Engineer: What is the target, and where does the binder sit?

Analyst: It is a universal stress protein from Betaproteobacteria. The site spans helices and loops, mixing aromatic and aliphatic side chains with polar and charged ones.

Engineer: The target sequence is MTTSNDIQVGRKLLRILVPINANEDSRWGIQYALRRHREGAQVEVILLNVGEPITQWEVLRFRTEREIAQFQADSAQAFIDEATGLLAAANIPCRGLFRQGELVFSILDTAEEADCDEIAMPLPNMGLSSIFSRDIVAAVGRQQRDVPVVAVNCDGIADGVDVN

The starting design, a 69-residue minibinder, is MKLRKYRFGNVYIYQLEFPASEPLSKDEQDRVLEEFMKEQGIDPERVLDAKFRKHDDYYILELFVLAEQ

Predicted complex (target, then binder):
Amino acid sequence: MTTSNDIQVGRKLLRILVPINANEDSRWGIQYALRRHREGAQVEVILLNVGEPITQWEVLRFRTEREIAQFQADSAQAFIDEATGLLAAANIPCRGLFRQGELVFSILDTAEEADCDEIAMPLPNMGLSSIFSRDIVAAVGRQQRDVPVVAVNCDGIADGVDVN
Amino acid sequence: MKLRKYRFGNVYIYQLEFPASEPLSKDEQDRVLEEFMKEQGIDPERVLDAKFRKHDDYYILELFVLAEQ
Repeated sequence: MTTSNDIQVGRKLLRILVPINANEDSRWGIQYALRRHREGAQVEVILLNVGEPITQWEVLRFRTEREIAQFQADSAQAFIDEATGLLAAANIPCRGLFRQGELVFSILDTAEEADCDEIAMPLPNMGLSSIFSRDIVAAVGRQQRDVPVVAVNCDGIADGVDVN
Repeated sequence: MKLRKYRFGNVYIYQLEFPASEPLSKDEQDRVLEEFMKEQGIDPERVLDAKFRKHDDYYILELFVLAEQ
């Protein structure tokens, strides 16, 4: 298999996958990347938006799959552009990706394909509504064999969540 | 039940949190969505995306609705 990328053998690059969406808590992973960068890590960020399939008849009767995919792609571009601006201001290289598919597997597949070292997701909280539920964060952590999930708060500080 | 509504670009995003201890069937989800759209006066033809996400003891319905220009 031939996918090895070649930049700077011997440097300790920290590549962080940050799933993003419209919810403000998805930006907490960016705060984590900023903090690790300020602490001296050589950080690169993979920004990922996942366009999940719609199964709701009330939507599907008015929208084709192509129209839905186009909206999801346009939304992803907007989220990625905003996040890219924040990372560029801090001189952190990043790459934006959009994938259609199931949320957990899309996150795991992308982390593997991009050789990410960590997946930064917002810390679930009973008092906060989050698209990344405790079940989703835990599912990513349980199925991630070599890439840990780091659950972070709004300051980008890791807090222990069932991510063993 | 908690409801949040906010705007991102030309889209309104609704997030309805409601209690549920068991998974909802697709028919139950469709009924919840239909009732919610009625209550909020949301034109179904302006809905761009909809998702139900289950947590331990509640759901979040997230709805993306095209804002009027």

How do they meet?

Analyst: The binder's third strand runs past the target's Glu52, Ile54 and Phe71, its first helix meets target residues 56 to 58, and its loops reach the target's Phe62, Arg63 and Arg134. Every structure and outcome here comes from computation, and none is measured.

Engineer: The first round is R4Y+D49K+R53W. How does it fare?

Analyst: It comes out far behind in the prediction, with no reliable pose. In the parent sequence, Arg4 only grazes the target, Asp49 rests on target Ile54 and Phe71, and Arg53 forms a salt bridge with target Glu52. Tryptophan cannot keep that charge pair, a plausible cost, though the three mutations cannot be separated.

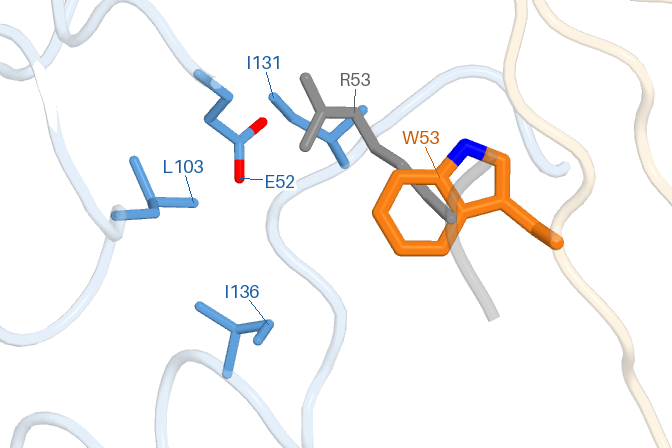
R53W is shown with target Glu52, Leu103, Ile131 and Ile136, with the old side chain gray, the new one orange and the target's residues blue. These views use one predicted model apiece and draw its polar contacts as dashes; the discussion ignores those that don't recur across predictions.

Engineer: What about D49A+D56E?

Analyst: This is expected to be a weaker binder, and its placement is uncertain. Alanine offers less surface to target Ile54 and Phe71. Glutamate keeps the charge of the binder's loop residue Asp56, but its extra length may disturb the salt bridge to target Arg134.

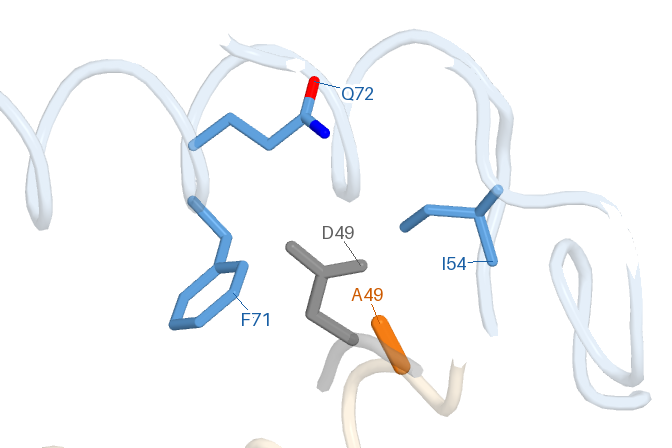
D49A is shown with target Ile54, Phe71 and Gln72.

Engineer: And K26A+L48R+E62Q?

Analyst: It falls far behind in the prediction, without a trustworthy pose. The binder's Lys26 only brushes target Thr55, while Leu48 lies against target Phe71 and Glu62 against target Ile131. Putting a charge in place of leucine could spoil a hydrophobic contact, but this round cannot assign blame.

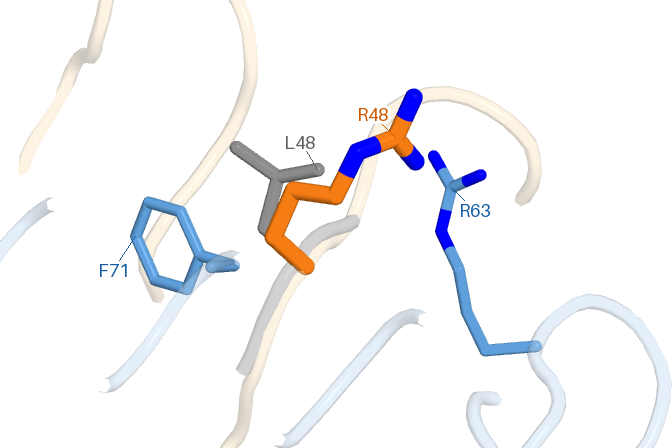
L48R, laid onto the earlier design's pose, is shown with target Arg63 and Phe71.

Engineer: How does Q29E+K54R+I60M do?

Analyst: It comes out about level in the prediction, so the parent sequence stays. In the binder's helix, Glu29 keeps the hydrogen bond that glutamine makes to target Gln56. On the strands, Arg54 and Met60 touch the target only lightly, like the residues they replace. Similar chemistry seems tolerated here.

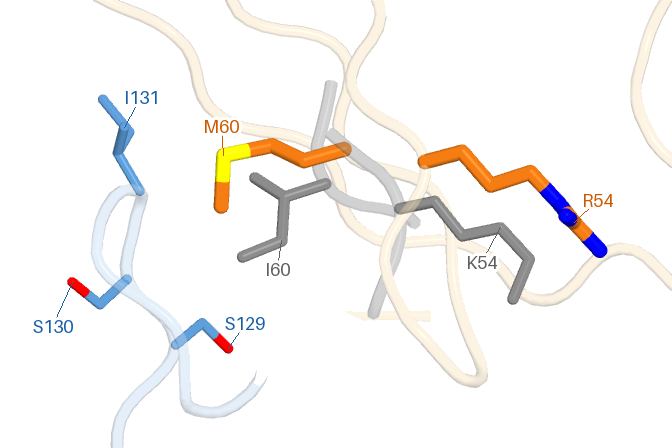
I60M and K54R are shown with target Ser129, Ser130 and Ile131.

Engineer: What happens with R4G+K26L+A50F?

Analyst: The prediction puts it behind, with no dependable pose. All three original side chains make only light contact, Ala50 with target Ile54, Gln56 and Val59. Phenylalanine may be too bulky there, or glycine may loosen the binder's first strand.

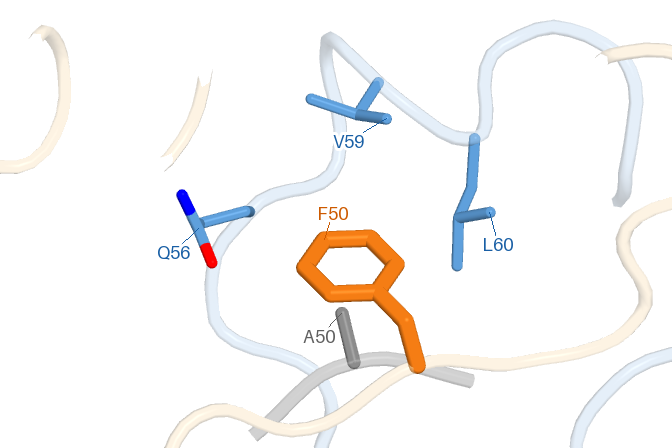
A50F is shown with target Gln56, Val59 and Leu60.

Engineer: Next is F8M+E17D+A50V.

Analyst: This is expected to be a stronger binder, and it becomes the parent sequence. Val50 settles against target Gln56 and Val59, which alanine hardly reaches. Asp17, on the second strand, forms a hydrogen bond to target Ser129, whereas glutamate has no lasting contact. Met8 keeps phenylalanine's contact with target Phe79 but gives up Ala78. A snugger fit and a new polar bond could both help, though neither is isolated.

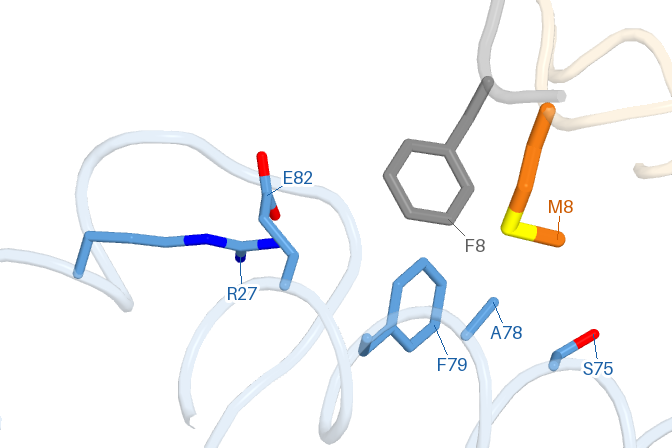
F8M is shown with target Arg27, Ser75, Ala78, Phe79 and Glu82.

Engineer: From there, what does K26D+K51Q do?

Analyst: It comes out ahead in the prediction, and both mutations carry forward. Yet the contacts thin out. In the parent sequence, the binder's Lys26 leans on target Thr55 and bonds to its backbone, while Asp26 merely grazes it. Gln51 keeps lysine's hydrogen bond to the backbone of target Glu52 but loses the packing. These contacts do not explain the gain.

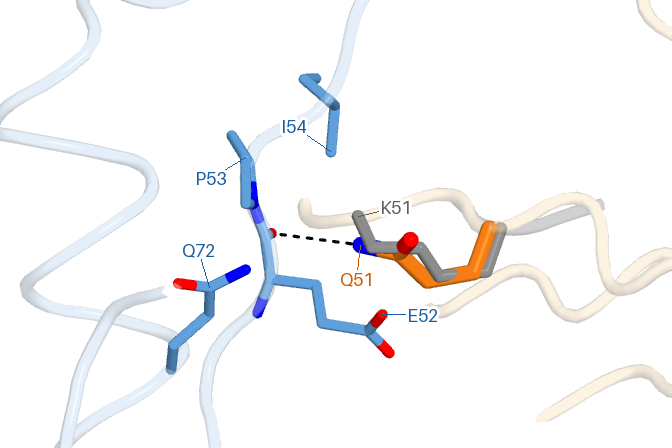
K51Q is shown with target Glu52, Pro53, Ile54 and Gln72.

Engineer: What about R53M+D56G+E62D?

Analyst: It is expected to be a much weaker binder. Met53 finds hydrophobic partners in target Leu103, Ile131 and Ile136, but arginine's salt bridge to target Glu52 is gone. Gly56 trades aspartate's salt bridge with target Arg134 for a backbone hydrogen bond to target Asp135. The binder's position 62 remains marginal. The new contacts apparently cannot make up for the lost charge pairs, although the mutations' shares are unknown.

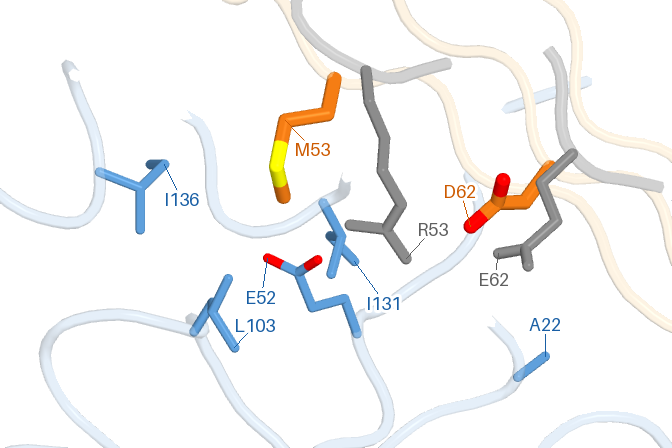
R53M and E62D are shown with target Ala22, Glu52, Leu103, Ile131 and Ile136.

Engineer: And E45R, a charge reversal in a loop?

Analyst: The prediction is essentially unchanged, and the mutation is not kept. Either side chain lies against target Phe62, and the hydrogen bond to target Arg63 comes from the binder's backbone. That probably explains why the sign of the charge matters little.

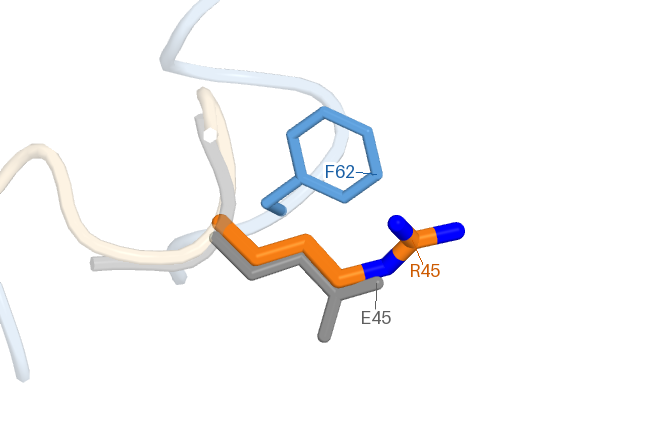
E45R is shown with target Phe62.

Engineer: How does R4N fare alone?

Analyst: It is expected to be a weaker binder. On the first strand, arginine and asparagine both just skim target Ser129, so the contacts offer no explanation. Arg4 may contribute through its charge or by supporting the binder's sheet.

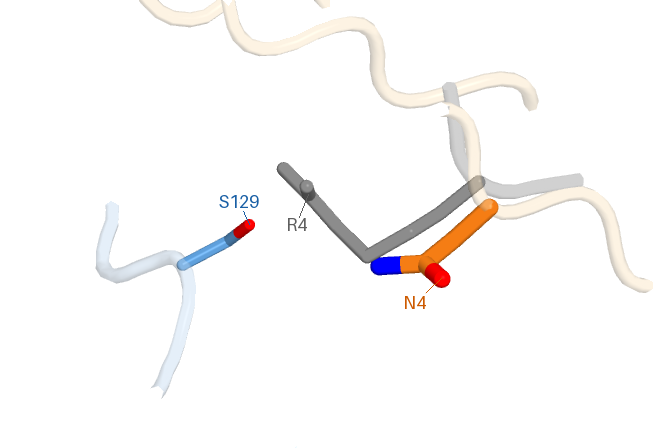
R4N is shown with target Ser129.

Engineer: What comes of K2H+E45I+D49E?

Analyst: That set comes out behind in the prediction. The binder's position 2 has no stable contact either way, and Ile45 keeps the contacts with target Phe62 and Arg63. Glu49 retains aspartate's contacts, including a hydrogen bond to target Gln72, and adds packing there. Elsewhere, the binder's Asp30 loses its bond to the backbone of target Trp57, while its Pro44 and Val47 leave target Phe62 and Val59. The longer Glu49 or the branched Ile45 may shift the fit.

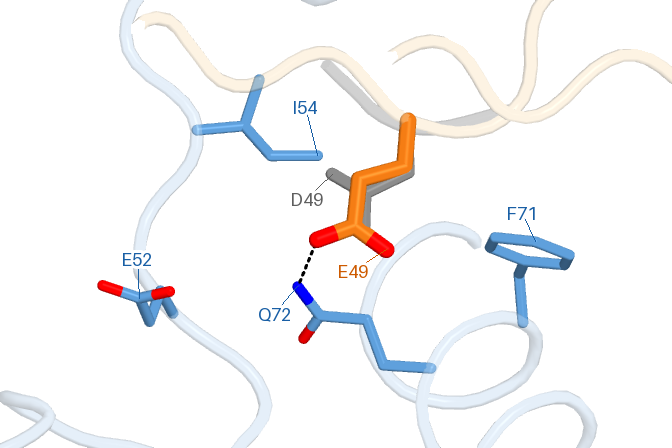
D49E is shown with target Glu52, Ile54, Phe71 and Gln72.

Engineer: And K54Y, on the third strand?

Analyst: A weaker binder is expected. Lysine brushes target Ser133, while tyrosine finds no steady partner, and the binder's neighboring His55 loses its hydrogen bond to the backbone of target Ser130. Since arginine is tolerated within an earlier set, a flexible, positive side chain may best hold this end of the strand in place.

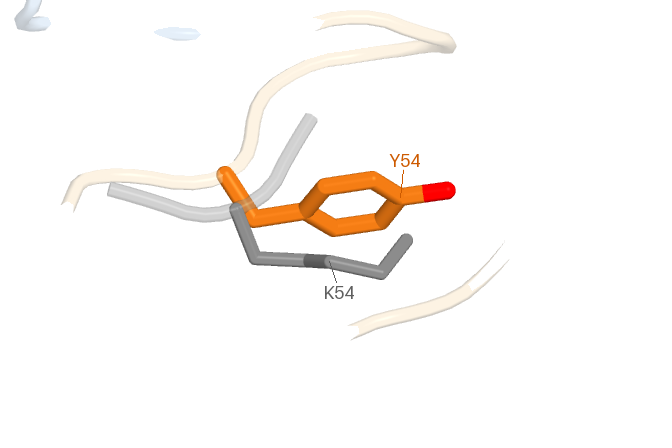
K54Y is shown with no target residue close enough to be drawn.

Engineer: What does D17L do?

Analyst: It lands far behind in the prediction. Leucine meets target Leu128 and Ile131 but cannot replace aspartate's hydrogen bond to target Ser129. Nearby contacts rearrange: the binder's Arg53 moves from target Ile131 to Phe132, and its His55 loses the bond to target Ser130. With glutamate also lacking steady contact here, a short hydrogen-bond acceptor seems to suit this target loop.

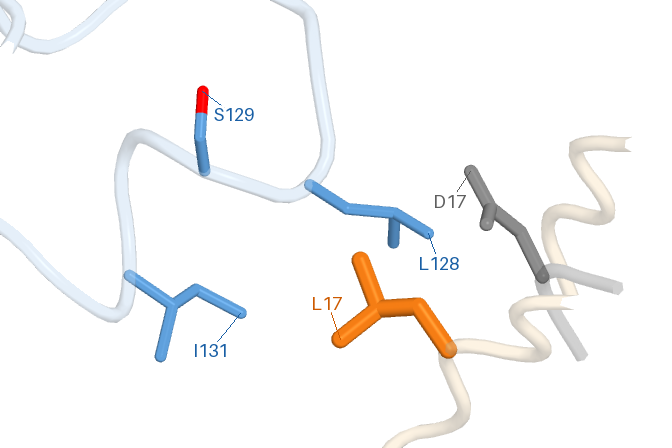
D17L is shown with target Leu128, Ser129 and Ile131.

Engineer: How about F52E+Y58D?

Analyst: It is expected to be a far weaker binder, and no convincing pose emerges. In the parent sequence, the binder's Phe52 lies against target Gln56, and its Tyr58 grazes target Ser129 and Ser130. Replacing both rings with acids could cost packing or destabilize the binder's sheet.

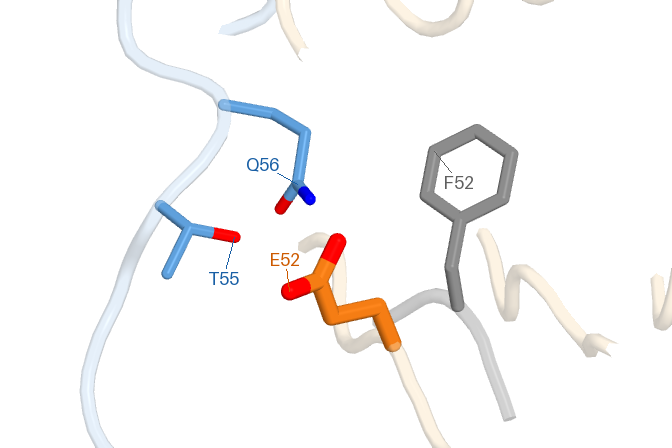
F52E is shown with target Thr55 and Gln56.

Engineer: What happens with E62Q by itself?

Analyst: It comes out ahead in the prediction and joins the parent sequence. On the fourth strand, glutamate now only skims target Ala22 and Ile131, whereas glutamine rests against Ile131. A neutral amide is probably easier to bury beside that hydrophobic side chain than an acid. The binder's Gln15 also gains a hydrogen bond to target Ser129, and its Asp30 one to the backbone of target Glu58, though Gln51 loses its bond to the backbone of target Glu52. This suggests that K26A or L48R drives the earlier loss with E62Q, although the parent sequence differs.

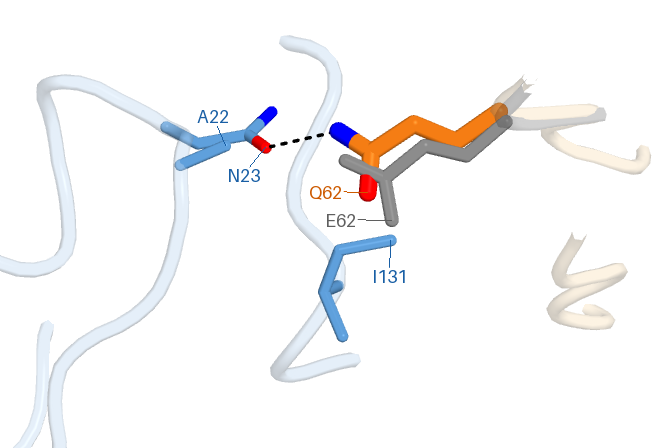
E62Q is shown with target Ala22, Asn23 and Ile131.

Engineer: And F52Y+I60E?

Analyst: The pair trails far behind in the prediction. Tyr52 keeps phenylalanine's contact with target Gln56. Where Ile60 rests on target Ser129 and Ser130, Glu60 forms hydrogen bonds to them, but the binder's Asp17 loses Ser129 and its Gln62 loses target Ile131. The new acid may compete with Asp17, which would fit the earlier tolerance of uncharged methionine. A cost from tyrosine's hydroxyl cannot be excluded.

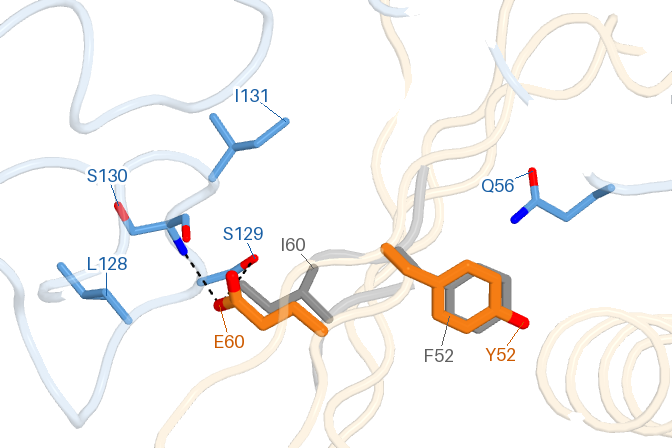
I60E and F52Y are shown with target Gln56, Leu128, Ser129, Ser130 and Ile131.

Engineer: What about I13V+D30Q+L33F?

Analyst: A much weaker binder is expected. Val13 loses isoleucine's slight touch on target Ala22. In the helix, Gln30 bonds to target Glu58 but gives up aspartate's hydrogen bonds to the backbone of target Trp57 and Glu58. Phe33 adds target Val59 to leucine's contacts with Gln56 and Glu58, while the binder's Gln29 loses its bond to target Gln56. The larger side chains may push the helix out of position.

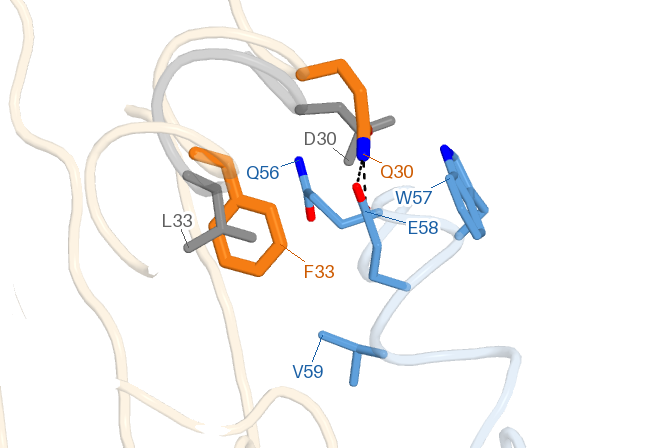
D30Q and L33F are shown with target Gln56, Trp57, Glu58 and Val59.

Engineer: Which design is best overall?

Analyst: The one carrying F8M+E17D+K26D+A50V+K51Q+E62Q. It comes out far ahead of the start in the prediction, with a confidently modelled interface.

Its sequence is MKLRKYRMGNVYIYQLDFPASEPLSDDEQDRVLEEFMKEQGIDPERVLDVQFRKHDDYYILQLFVLAEQ

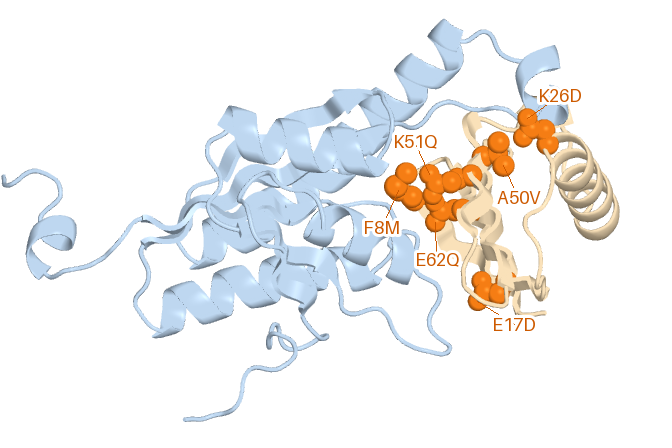
The final complex is shown with the target pale blue, the binder pale orange and the side chains that differ from the start as orange spheres.

Engineer: So what does this target want from a binder?

Analyst: Around target residues 129 to 131, the predictions favor a short hydrogen-bond acceptor at binder position 17 and a neutral amide at 62. They also favor keeping the binder's Arg4 and a positive residue at 54, despite their slight contacts. Single mutations support those preferences.

The rest is inferred from grouped mutations and contacts. The favored binder pairs Arg53 with target Glu52 and Asp56 with target Arg134. It places Leu48 and Asp49 against target Phe71, a compact Val50 and an aromatic Phe52 beside target Gln56, and an uncharged residue at 60. Its helix offers Asp30 to the backbone of target Trp57 and Glu58, with Leu33 alongside, while its position 45 accepts either charge.

The predictions argue against trading salt bridges or the Asp17 hydrogen bond for hydrophobic contact, adding an acid beside Asp17, or crowding the helix with larger side chains.